# Designing a minibinder for a nematode carboxypeptidase

How can a small protein cover an oily surface while accommodating the charges around it? That is the problem posed by this site on zinc carboxypeptidase A 1 from Plectus sambesii, where aromatic and aliphatic side chains lie beside glutamates, lysine and arginine. All structures and outcomes here come from a structural model, so they are plausible but untested by experiment.

Target sequence: MRWSLVSIIGLFAVAAASEERVRYDGHKVFNVVPKTDVHIQFLNELEELTEFRVDFYIPASVPGRRVHVRLAPKDYVKWVPYMETLGMEVTVLVHNVQE

Starting binder, 64 residues in three helices: QESKKEAFSEAFRLFIKIIDNSDGGDDEEEYEEFIRALEKLLSENPDVKAFFEKMEEKIAEKNQ

Co-folded model of the target and the binder:
Amino acid sequence: MRWSLVSIIGLFAVAAASEERVRYDGHKVFNVVPKTDVHIQFLNELEELTEFRVDFYIPASVPGRRVHVRLAPKDYVKWVPYMETLGMEVTVLVHNVQE
Amino acid sequence: QESKKEAFSEAFRLFIKIIDNSDGGDDEEEYEEFIRALEKLLSENPDVKAFFEKMEEKIAEKNQ
């Protein structure tokens, strides 16, 4: 039986749609606490992919150490659900940063 | 194990590129290439594949 990434993408797309209401806010700054090396790997790849669009004020380093990242609504609707589902602690430090 | 960490990093890199490109861009060929690369990587790395299957299960449970 063939592994299908469509199932993963479909589940995240449904979750992202249910969070549509947060798209009305400006940029947010999040405190993220990764718990495992896998979480660190995810955050590092996210930073690399989005470095010109997303500001990591405190980048990922070791499990347990806080991360501070500024995300536009498009990005936090997309990525915060993954962070939370993977088991990272995610809290909002700044709710509305004017662009 | 270095090769295992490299496989996880590459899997996340491809996964993130796929999700980031799902915003309705016109680059369908690149999107399909990322999907094929991820499927190949997962088929070659059972430990990474198992992790992604578990992640999907967690997402399904959390969204109920």
């Amino acid at each position: 039986m063939r592994w299908s990434l469509v199932s993963i993408i479909g589940l995240f797309a449904v979750a992202a749609a249910s969070e549509e209401r947060v798209r009305y806010d400006g940029h947010k700054v999040f405190n993220v606490v990764p718990k495992t090396d896998v979480h660190i790997q995810f955050l590092n790849e996210l930073e690399e992919l989005t470095e010109f669009r997303v500001d990591f004020y405190i980048p990922a380093s070791v499990p347990g150490r806080r991360v501070h990242v500024r995300l536009a609504p498009k990005d936090y609707v997309k990525w915060v659900p993954y962070m939370e589902t993977l088991g990272m602690e995610v809290t909002v430090l700044v709710h509305n940063v004017q662009e | 194990q270095e090769s295992k960490k490299e496989a996880f990093s590459e899997a996340f890199r491809l996964f993130i590129k796929i999700i980031d490109n799902s915003d309705g861009g016109d680059d369908e060929e690149e999107y399909e290439e990322f999907i094929r690369a991820l499927e190949k990587l997962l088929s070659e790395n059972p430990d990474v594949k198992a992790f992604f299957e578990k992640m999907e299960e967690k997402i399904a449970e959390k969204n109920q």

Each step changes the binder and is compared with the running best, initially the starting design.

## The charged rim and its neighbors

Step 1. In binder helix 1, R13 rests against target E45. What does R13M do?

Prediction: The design is about as likely to bind, by the model, and the change is not kept. Methionine lies against target L49 instead, so one packing contact may simply substitute for another.

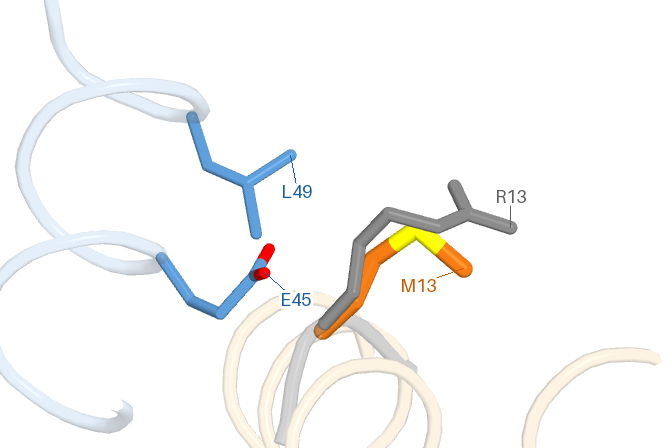
R13M near target E45 and L49, with the old side chain in gray, the new one in orange and target residues in blue. The close-ups each come from a single predicted structure, whose polar contacts are dashed; the description keeps to bonds found in a majority of the models.

Step 2. Near the end of binder helix 3, K62 only grazes target E84 and T85. How does K62R fare?

Prediction: This is a better predicted binder and becomes the running best. Arginine packs against target P81 and forms a salt bridge with E84, probably helped by its reach and broad charged tip. The binder also shifts on the target, so other contacts may contribute.

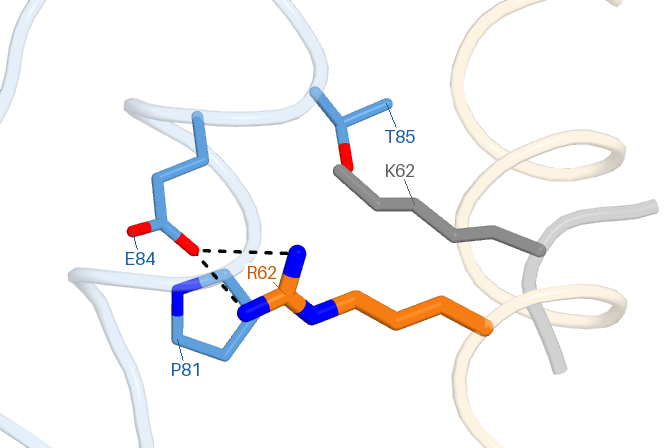
K62R with target P81, E84 and T85.

Step 3. Binder E56, in helix 3, touches target I9 and Y82 and hydrogen-bonds to the tyrosine. What follows from E56M?

Prediction: The design is less likely to bind, by the model, so E56 stays. Methionine meets target L5, I8, I9 and F12, while binder M55 and I59 lose contact with target Y82 and P81, respectively. The new oily contacts may draw helix 3 away from a more useful position.

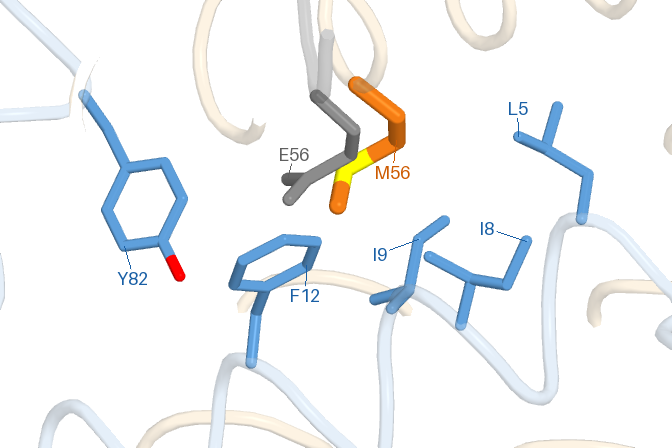
E56M with target L5, I8, I9, F12 and Y82.

Step 4. In binder helix 1, I19 sits against target A13, K78 and W79. What is the effect of I19V?

Prediction: Predicted binding is essentially unchanged, and the running best stands. The shorter valine lets go of target A13 but keeps K78 and W79, suggesting that the extra carbon adds little.

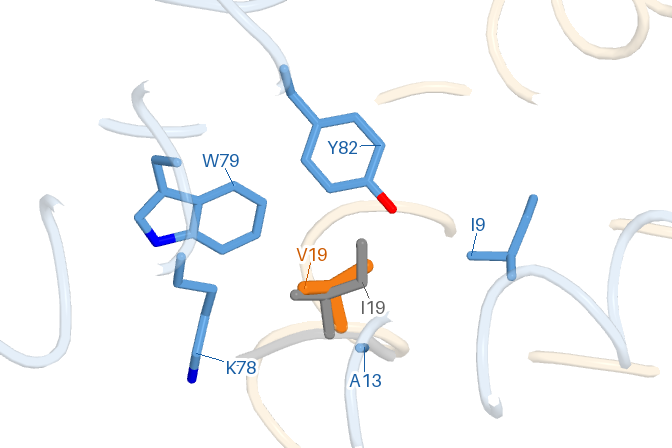
I19V with target A13, K78, W79 and Y82.

Step 5. Binder E39, in helix 2, contacts target S4 and V6, with a hydrogen bond to the serine. Binder R62 meets target P81 and E84. What happens with E39D and R62Q together?

Prediction: The pair gives a poorer predicted binder and is dropped. Aspartate only brushes target L5, and neutral glutamine hydrogen-bonds to target T85 with no salt bridge to E84. Either the shortened acid or the lost charge could be responsible.

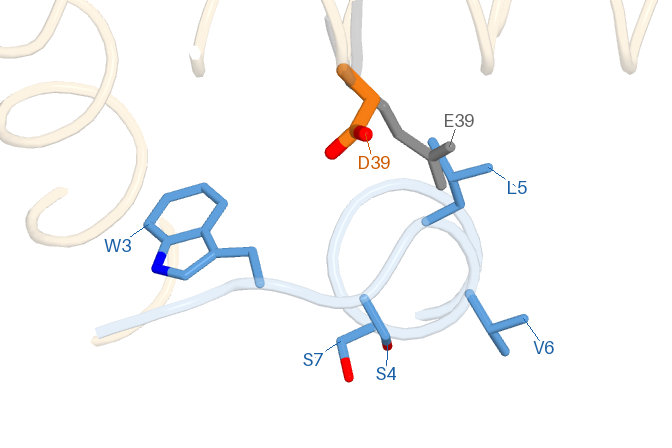
E39D with target S4, L5 and V6.

## The aromatic patch and helix 1

Step 6. Binder I19 touches target A13, K78 and W79, while binder M55, in helix 3, lies on target Y82 and L86. How does I19V combined with M55F compare?

Prediction: By the model, this design is more likely to bind, and both changes enter the running best. Valine contacts target K78, W79 and Y82, and phenylalanine spans target Y82, T85 and L86. Since I19V alone makes no difference, the broad ring probably supplies the gain by covering more nonpolar surface, though it may need the valine alongside it.

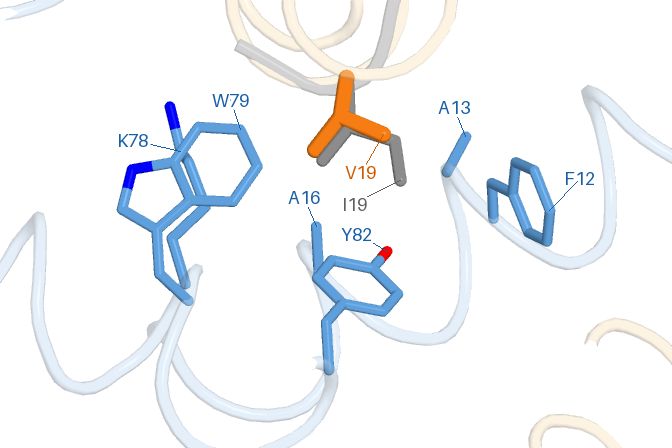
I19V with nearby target residues including K78, W79 and Y82.

Step 7. Early in binder helix 1, F8 packs against target V38. What does F8M bring?

Prediction: A better predicted binder results, and it takes over as the running best. Methionine lies along target Q41, binder S9 gains a hydrogen bond to that glutamine, and binder R13 gains a salt bridge with target E45. A flexible chain in place of a rigid ring may let the helix settle more favorably.

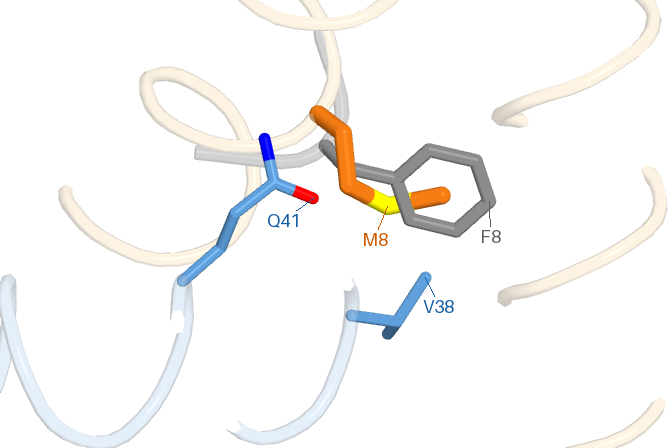
F8M with target V38 and Q41.

Step 8. Binder R13 now packs against target E45 and L49 and pairs with the charges of E45 and E48. Binder I35, in helix 2, has no lasting target contact. What about R13L with I35T?

Prediction: This variant is less likely to bind, by the model, and is set aside. Leucine touches only target E45, and threonine makes no lasting contact. The lost salt bridges, not yet present in step 1, are a plausible cause, but polar threonine could also disturb the binder's own packing.

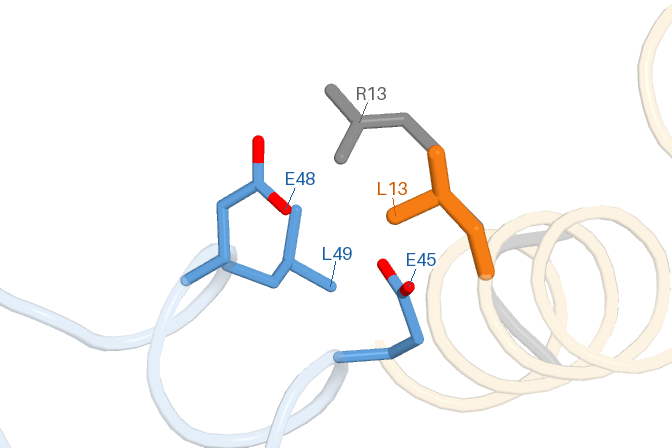
R13L with target E45, E48 and L49.

Step 9. Binder F12, in helix 1, lies among target V38, Q41, F42, E45 and L86. Where does F12L lead?

Prediction: It leads to a poorer predicted binder, so phenylalanine remains. Leucine reaches only target Q41 and F42. It is hydrophobic too, but apparently lacks the size and flat shape to span this surface.

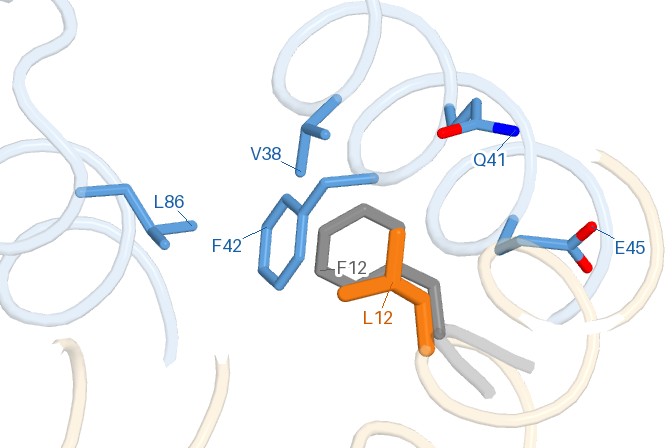
F12L with target V38, Q41, F42, E45 and L86.

## Polar edges and flanking positions

Step 10. At the end of binder helix 1, D20 forms salt bridges with target R53 and K78 and touches W79. What does D20I do?

Prediction: The likelihood of binding hardly moves in the model, and D20 is retained. Isoleucine keeps only the contact with target W79. These salt bridges may barely repay the cost of stripping water from the charges.

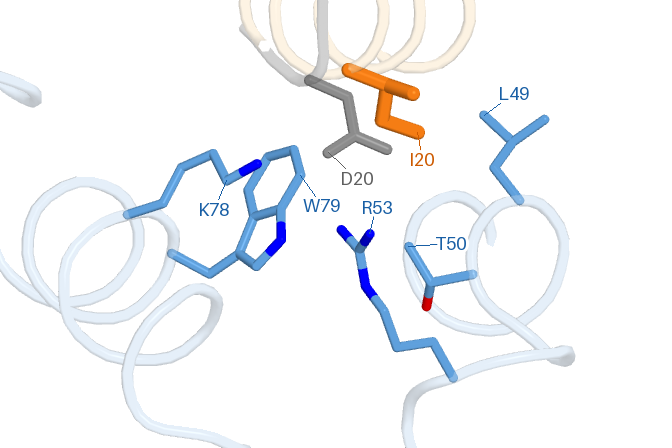
D20I with target R53, K78 and W79.

Step 11. In helix 1, the backbone of binder K5 hydrogen-bonds to target Q41, and binder M8 packs against the same residue. How do K5R and M8E fare together?

Prediction: The result is a far poorer predicted binder, and neither change is kept. Both new residues scarcely reach target Q41, and binder S9 and F12 lose it too. A charge at position 8 may unseat this end of the helix, although the two changes cannot be separated.

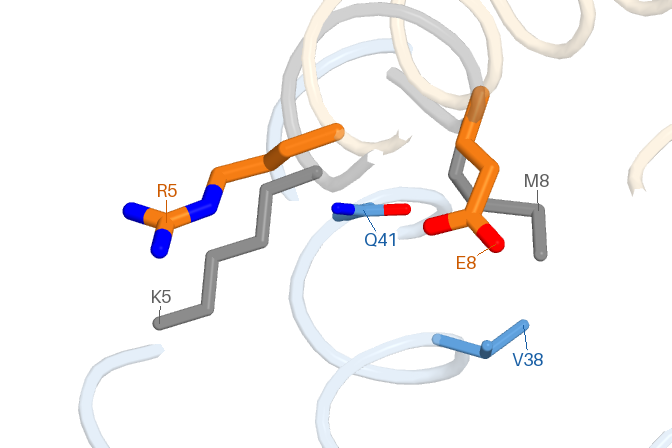
M8E and K5R with target V38 and Q41.

Step 12. Binder E57, in helix 3, makes no lasting contact with the target. What comes of the charge reversal E57R?

Prediction: The design is neither a better nor a poorer predicted binder, and the running best stands. Arginine finds no partner either, which probably explains the tolerance.

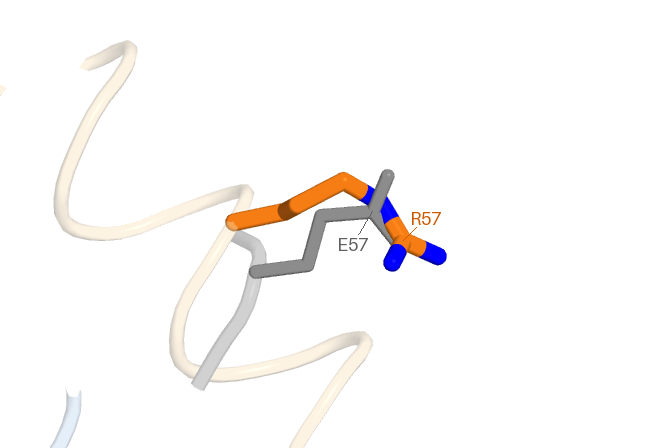
E57R, with no target residue close enough to be drawn.

Step 13. In binder helix 2, L38 has no stable contact with the target at this stage. How does L38Y compare?

Prediction: It is about equally likely to bind, by the model, and is not adopted. Tyrosine reaches target L5, but binder F15 loses target F42, so gain and loss may cancel.

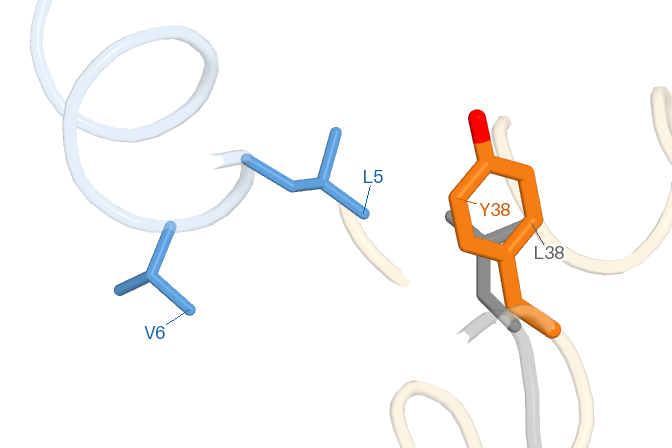
L38Y with target L5 and V6.

Step 14. Binder K17, in helix 1, leans on target L49. What follows from K17Q?

Prediction: Predicted binding stays level, and lysine is retained. The binder shifts somewhat, but glutamine still meets target L49, suggesting that this contact needs no charge.

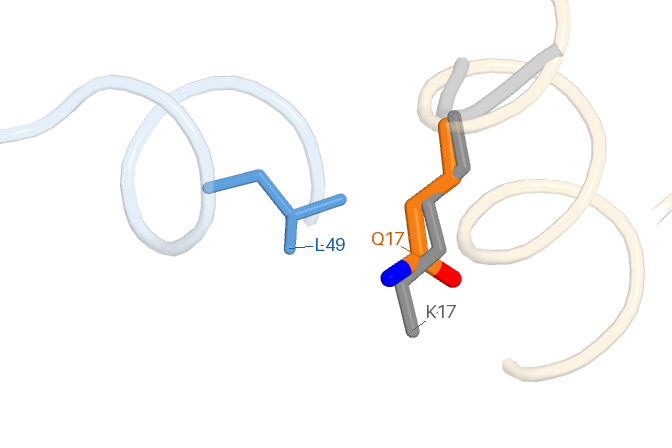
K17Q with target L49.

Step 15. Binder F12 contacts target V38, Q41, F42, E45 and L86, while binder Y31, in helix 2, just grazes the target's own F12. What is the effect of F12Y with Y31L?

Prediction: By the model, the design is far less likely to bind, and both changes are discarded. The new tyrosine loses target L86 but keeps the other neighbors, and leucine has no steady target contact. So small a difference in contacts does not explain the drop. The hydroxyl may be costly to bury, or Y31L may weaken the binder's fold.

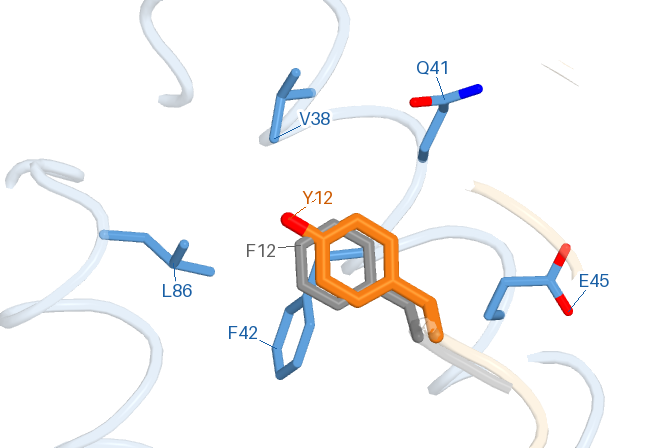
F12Y with target V38, Q41, F42, E45 and L86.

Step 16. Binder R13 packs against target L49 and forms salt bridges with E45 and E48. Binder R62 rests on target P81 and pairs with E84. What do R13K and R62M do together?

Prediction: They make a poorer predicted binder, leaving the running best in place. Lysine packs against target E45 and L49 without salt bridges, and methionine touches only target T85. Lost charge pairing is the likely cause, but neither position can be singled out.

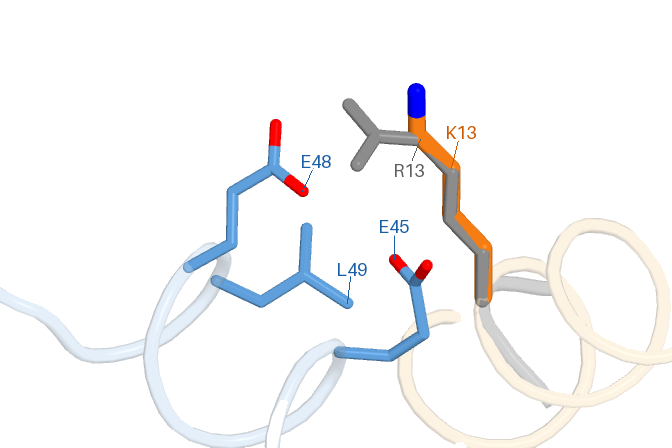
R13K with target E45, E48 and L49.

## What this target wants from a binder

The overall best is the design from step 7, carrying F8M, I19V, M55F and K62R. It is a far better predicted binder than the start, and the model is confident of its interface.

Final binder: QESKKEAMSEAFRLFIKIVDNSDGGDDEEEYEEFIRALEKLLSENPDVKAFFEKFEEKIAERNQ

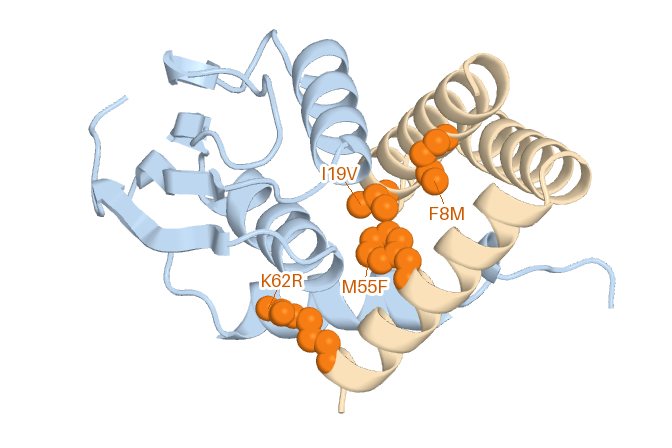
The final complex, with the target in pale blue, the binder in pale orange and side chains that differ from the start as orange spheres.

The predictions favor a hydrophobic center built from helices 1 and 3. Binder F12 spans target V38, F42 and L86, binder F55 covers target Y82, T85 and L86, and a small branched residue at binder position 19 meets target W79. Binder F15, I16, F51 and I59 complete this surface, though no step tests them.

At the edges, the predictions favor flexible methionine at binder position 8, beside target Q41, and arginine at position 62, facing target E84. Arginine at position 13, facing target E45 and E48, also looks worth keeping, on less direct evidence. Binder positions 17, 20, 38 and 57 tolerate the substitutions tried.

The model argues against leucine at binder position 12 and methionine at 56. Tyrosine at 12 and glutamate at 8 are suspect, although each is tested only alongside another change. Extra contacts or salt bridges do not by themselves ensure a better predicted binder, so judge each by how the rest of the interface responds.